Minibinder variants against a Balneolaceae RES domain-containing protein

The target was a RES domain-containing protein from Balneolaceae, possibly a single domain of it.

Target sequence: MEVFRITKSSYSRDLNGEGARRHGGRWNAVGTPMLYTSEHESLAALEVLAHISLASAPDDLALVAIHIPNPGKPRIIRPEQLPDHWRSYPASDELAEMGTQWIQSQDSLLLKVPSVLIPSEWNILINPGHPDFDTIDIREVRPFQFDDRLRN

Starting minibinder sequence: GRREQLATLRRAIEQVRAIRRDPDATKDELTRVLDAARRVAHESGSDEYYARTHELAYRLNELGQPPEEIAAEAERVIEEFYPALRAAPQ

Backbone model:
């Protein structure tokens, strides 16, 4: 199984979920490490644009392809199982609590959640504290830049 | 209430100014200041300031932008937010 993440080039080998631990996210409370990835390279790019303007996009981004040889049985949360306001901005604390409880349970290595941006597609959340975490590895790191036509 | 929210922003301004003067200041310290301002924005329904403080935290922690640049922007954002919050209808 392959999943994708966009981050700063110098952070491309850091899979420890520390950025999310520091500032929280839609699916994790502050203090809880979580590695956010996407099922598609295009979705990973779109997720970055949800957090910054294109004018603010740095020029030292990298696309990281992560290989998961033994994904096991991922926990899956489908849109139908979520409250009606799950796509809200600001994000609901309810979703962050759900993801934090999943991390603490160590139930699975992976949690599949719908993208707020494209709900029929999946973001893949990885628990850095799971016993099987050390089995994942980086298959590829490539320079990434948004197309200049998107900046206008 | 509004008084506690304004006190939190005033404290955040003092903290970011201290961070900018401190060569040993950490990403964690700056992130906590941004988080405090973001909470006030959420509680007060100040969506613009929520988005701006969230973006700074993301650029700092996920995109690794230089902390000194993020701190300068954070100071400006929170200094704008304080009078905007004070003037908002209650």

All structures and binding outcomes described here were computed predictions, and none was measured in an experiment.

The first step put tyrosine in place of Glu55, in the binder's third helix, and the variant was predicted to bind far more weakly than the start. The glutamate had rested against target Ile52 and hydrogen-bonded to target Ser56. The variant could not be placed reliably, so a poor fit of the bulky ring was only an inference. The starting sequence remained the working design.

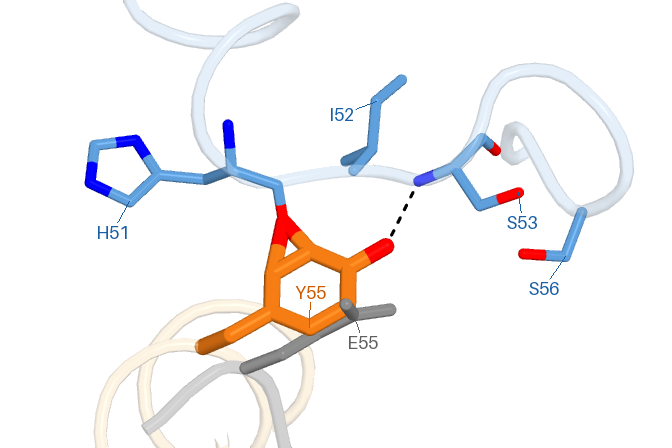
Tyrosine (orange) in place of binder Glu55 (gray), with target His51, Ile52, Ser53 and Ser56 in blue. In every panel, a dashed line is a polar contact in that particular model; only those that persist from model to model count as bonds in the text.

The second step combined glutamate in place of Thr31, in the second helix, with tryptophan in place of Gly64, in the loop after the third. The pair was predicted to be strongly deleterious and was dropped. Thr31 had touched target Arg22 and His23, and the Gly64 backbone had hydrogen-bonded to target Lys8. No dependable complex emerged to show which larger side chain was responsible.

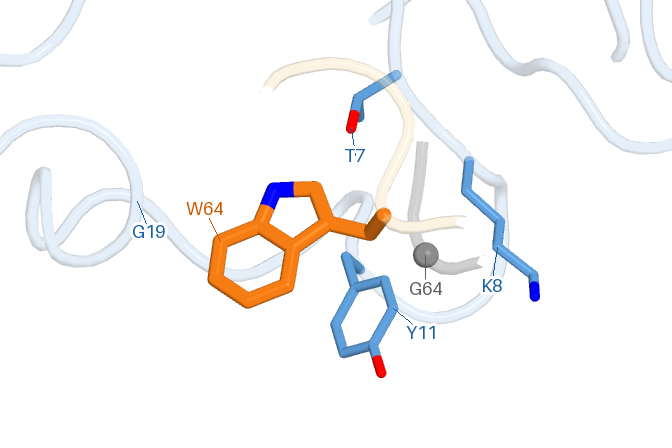
Tryptophan in place of binder Gly64, with target Thr7, Lys8, Tyr11 and Gly19.

Tyrosine in place of Glu55 was then paired with glutamine in place of Glu62, further along the third helix. This was computed to be highly unfavorable and was not kept. Glu62 had formed a salt bridge with target Arg5 and hydrogen bonds with target Thr7, Ala20 and His23. The new binding mode was uncertain, and since the tyrosine alone had also caused a large loss, little could be concluded about glutamine.

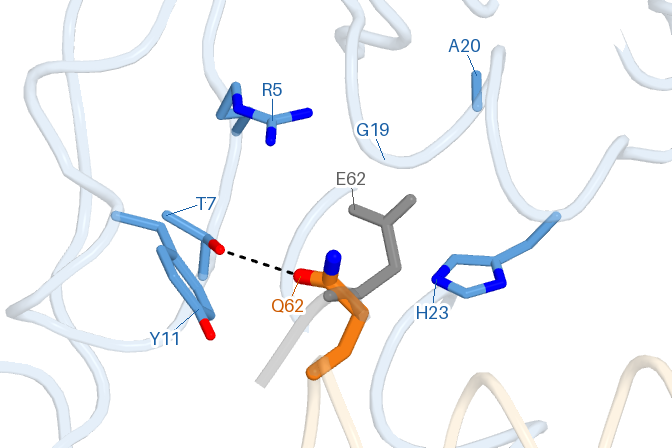
Glutamine in place of binder Glu62, with target Arg5, Thr7, Ala20 and His23.

With asparagine in place of Glu55 and proline in place of Arg59, one helical turn apart, the design was predicted to bind more weakly. Both original residues had contacted target Ile52 and Ser56, whereas Asn55 lay against target His51 and Pro59 only grazed His51 and Ile52. Binder Tyr58 and Leu63 also lost Ile52, and Gly64 lost its hydrogen bond. New contacts with target Pro58 and Leu61 apparently did not compensate, and neither mutation was retained.

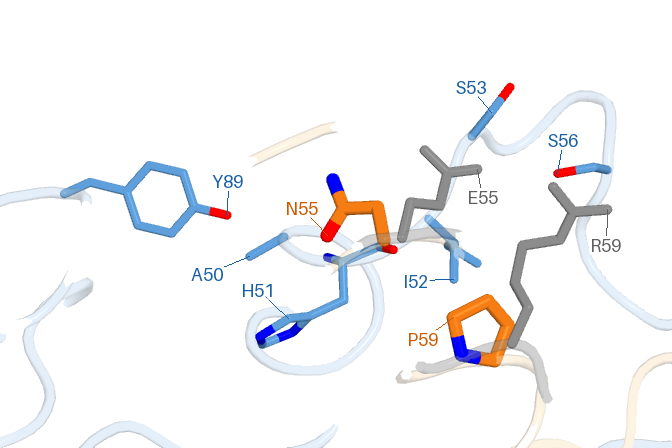
Asparagine and proline in place of binder Glu55 and Arg59, with target His51, Ile52 and Ser56.

Glutamine in place of Leu63, at the end of the third helix, was predicted to be strongly deleterious. The leucine had nestled against target Ile52 and Pro58. A polar amide would probably suit these hydrophobic neighbors poorly, although the variant gave no trustworthy structure to confirm this. Leucine stayed.

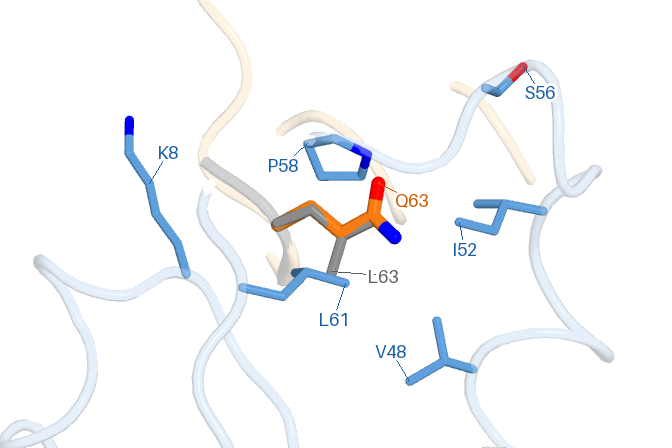
Glutamine in place of binder Leu63, overlaid on the earlier design's pose, with target Val48, Ile52, Pro58 and Leu61.

The sixth step introduced phenylalanine in place of Tyr58 and tyrosine in place of Asn61, both in the third helix. The variant was predicted to bind much more weakly and was set aside. Tyr58 had lain against target His51 and Ile52, and Asn61 against target Gly19, Arg22 and His23. The new complex was too uncertain to interpret, and the effects of the missing hydroxyl and the added ring could not be separated.

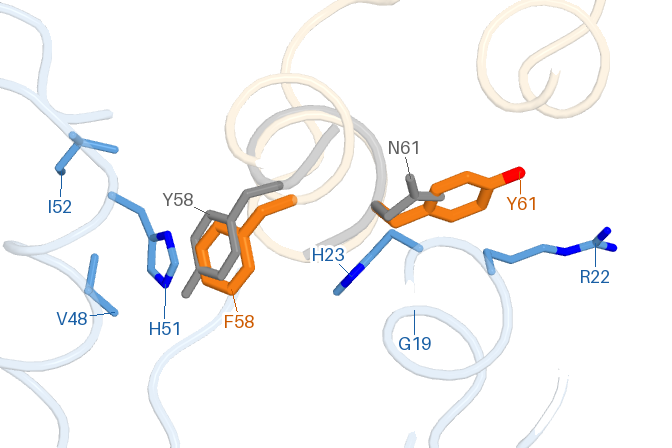
Phenylalanine and tyrosine in place of binder Tyr58 and Asn61, with target Arg22, His23, His51 and Ile52.

Lysine in place of His42, in the second helix, was predicted to be beneficial. The histidine had contacted only target Pro90. Lysine kept that contact while adding a hydrogen bond to the backbone of target Ala91 and a salt bridge with target Asp93. Its reach and positive charge seemed well matched to this acidic spot, and Lys42 entered the working design.

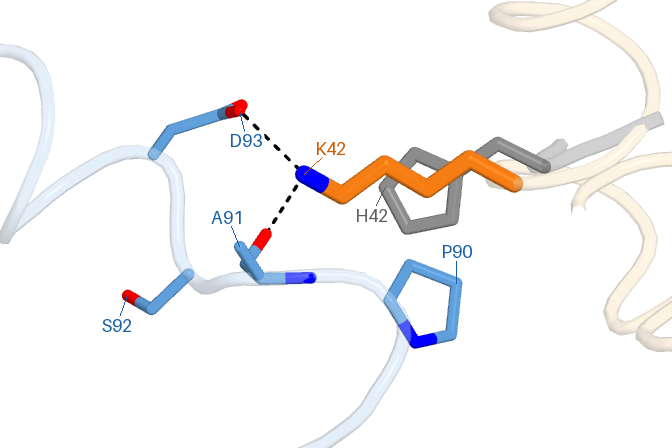
Lysine in place of binder His42, with target Pro90, Ala91, Ser92 and Asp93.

On that background, glutamate in place of Thr31 was tried alone and computed to be highly unfavorable. It exchanged the threonine's packing against target Arg22 and His23 for a salt bridge with Arg22, while binder Glu62 lost its packing against target Gly19 and His23. Close fit appeared to matter more here than charge pairing, and threonine remained.

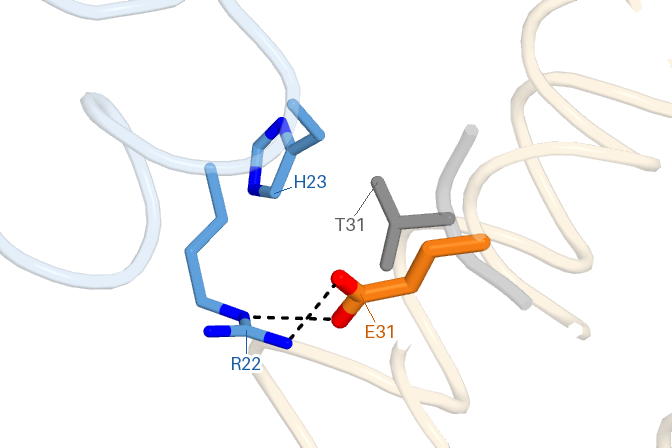
Glutamate in place of binder Thr31, with target Arg22 and His23.

A variant with tryptophan in place of Lys27, early in the second helix, was predicted to bind more weakly than the working design. The lysine had hydrogen-bonded to target Tyr11 but sat near the like charge of target Arg22. Tryptophan removed that charge and leaned on Tyr11, which perhaps did not repay the lost bond and added bulk. It was not carried forward.

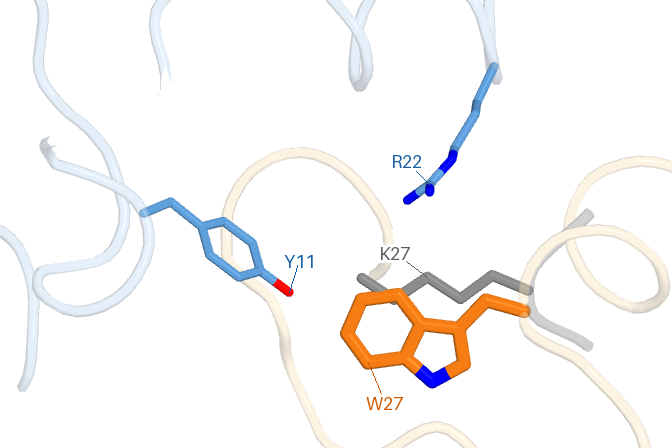
Tryptophan in place of binder Lys27, with target Tyr11 and Arg22.

The tenth step, alanine in place of Glu55, was predicted to be deleterious. The methyl group scarcely reached target His51 and reproduced neither the contact with target Ile52 nor the hydrogen bond to target Ser56. Although binder Gln65 gained a contact with target Pro58, alanine seemed too short for this position, and glutamate stayed.

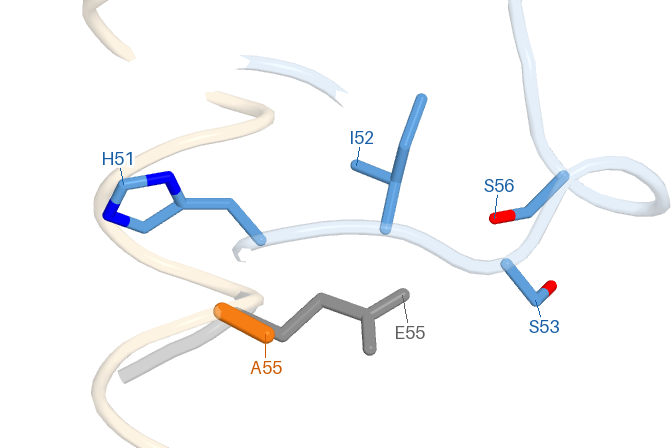
Alanine in place of binder Glu55, with target His51, Ile52, Ser53 and Ser56.

Next came isoleucine in place of Lys27 and, early in the third helix, valine in place of Asp47. This variant was predicted to bind more tightly and became the working design. Ile27 gave up the hydrogen bond to target Tyr11 but settled against target Arg22 without a competing charge, a contact tryptophan had not made. Val47 met the ring of target Tyr89, whereas the aspartate had only brushed target Pro90. Either nonpolar contact could have supplied the gain.

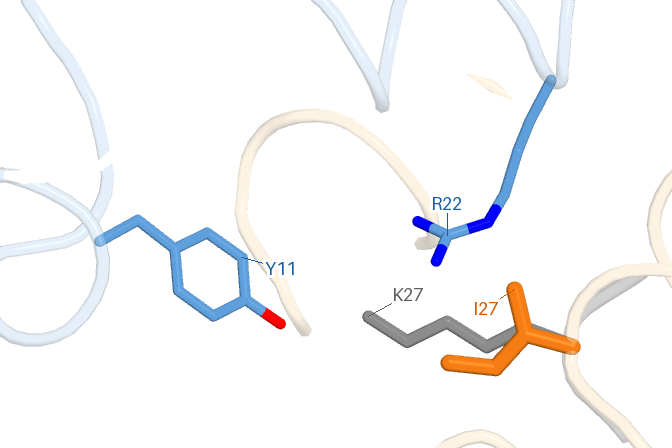
Isoleucine in place of binder Lys27, with target Tyr11 and Arg22.

Glutamate in place of Asp28 and valine in place of Asp35, both in the second helix, were together computed to be highly favorable. Asp28 had formed salt bridges with target Arg21 and Arg22; Glu28 kept the former and lay along Arg22. Asp35 had hardly reached target Val30, whereas Val35 packed against both it and target His23. Elsewhere, binder Arg39 gained a salt bridge with target Asp93, binder Tyr58 a contact with His23, and binder Asn61 a hydrogen bond to Arg22. Fuller packing around His23 was a plausible cause, though neither mutation was tested alone. Both joined the working design.

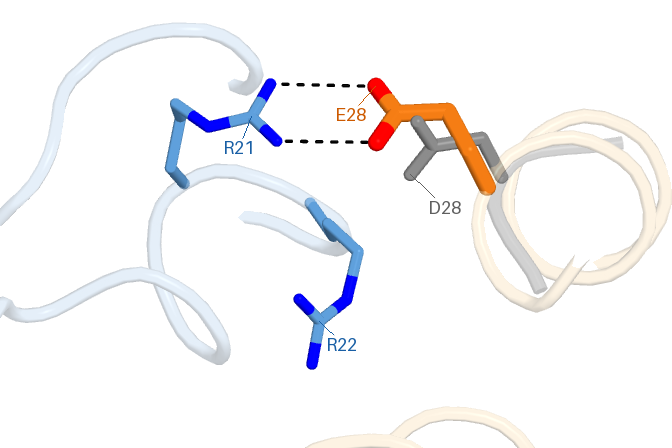
Glutamate in place of binder Asp28, with target Arg21 and Arg22.

Methionine in place of Glu62 was predicted to be about neutral. It preserved the backbone hydrogen bond to target Thr7 and the packing against target Gly19 and His23, but lost the salt bridge to target Arg5 and the hydrogen bonds to Ala20 and His23. Binder Glu55 gained a bond to the backbone of target Ser53, while binder Tyr58 left His23. Filling this space may have mattered more than charge. The working design kept glutamate.

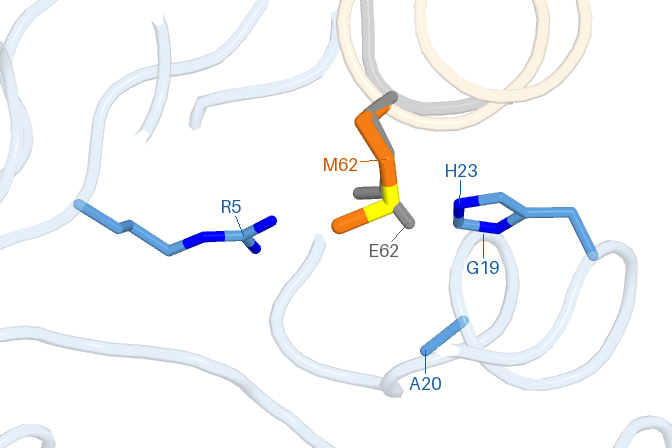
Methionine in place of binder Glu62, with target Arg5, Gly19, Ala20 and His23.

Serine in place of Thr31, with proline in place of Arg59, left predicted binding essentially unchanged. The small serine traded the threonine's packing for a hydrogen bond to the backbone of target Arg22. Proline again made little contact, binder Glu55 lost its bond to target Ser56, and binder Ala57 and Leu63 lost target His23 and Ile52, respectively. The contacts did not explain why these losses, and a proline within a helix, cost so little. Neither mutation was adopted.

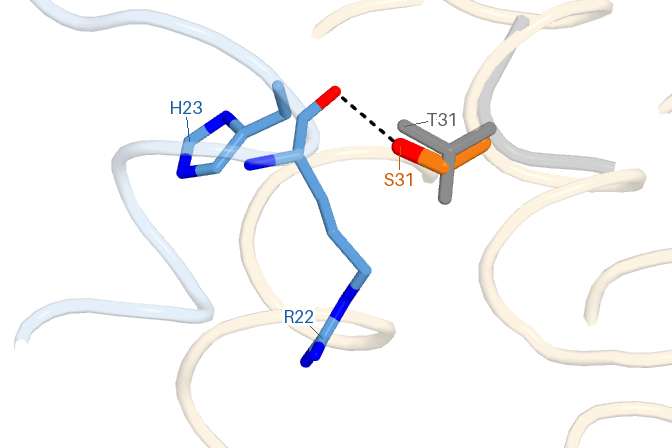
Serine in place of binder Thr31, with target Arg22 and His23.

Asparagine in place of Glu55, with tryptophan in place of Asn61, was computed to be unfavorable. Asn55 again touched target His51 instead of Ile52 and Ser56. Trp61 still met target Gly19, Arg22 and His23 but lacked the hydrogen bond to Arg22. Binder Glu28 switched its salt bridge from target Arg21 to Arg22, and binder Ile27 and Tyr58 lost some packing, although binder Glu62 gained a backbone bond with target Lys8. Either mutation could have been responsible, and both were dropped.

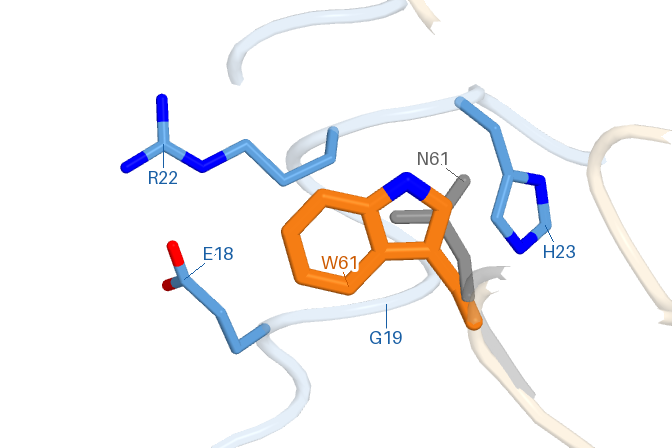
Tryptophan in place of binder Asn61, with target Glu18, Gly19, Arg22 and His23.

The best design overall carried Ile27, Glu28, Val35, Lys42 and Val47. It was predicted to bind far more tightly than the start, with a confidently modelled interface.

Final sequence: GRREQLATLRRAIEQVRAIRRDPDATIEELTRVLVAARRVAKESGSVEYYARTHELAYRLNELGQPPEEIAAEAERVIEEFYPALRAAPQ

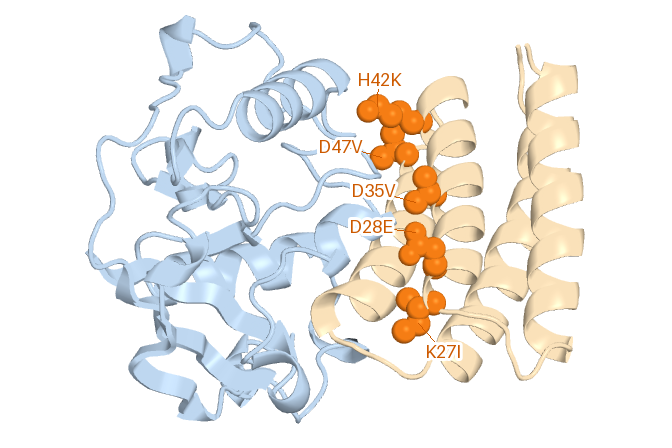
The final complex, with the target pale blue, the binder pale orange and side chains that differ from the start as orange spheres.

The predictions favored a binder that fitted closely around target Arg22 and His23. On the binder's second helix, that meant a small residue at position 31 and branched nonpolar residues at 27 and 35, alongside Glu28 facing target Arg21. Binder Lys42 and Arg39 supplied positive charge for target Asp93, while binder Val47 and Tyr50 covered target Tyr89. Of the retained mutations, only Lys42 was supported on its own; the others were assessed in pairs.

Further along the third helix, the predictions favored Glu55 reaching target Ile52 and Ser56, and hydrophobic Leu63 against target Ile52 and Pro58. Position 62 accepted either glutamate or methionine. Binder Tyr58, Asn61 and Gly64 seemed worth keeping, though they were changed only in pairs. The computed outcomes argued most directly against tryptophan at 27, glutamate at 31, tyrosine or alanine at 55, and glutamine at 63.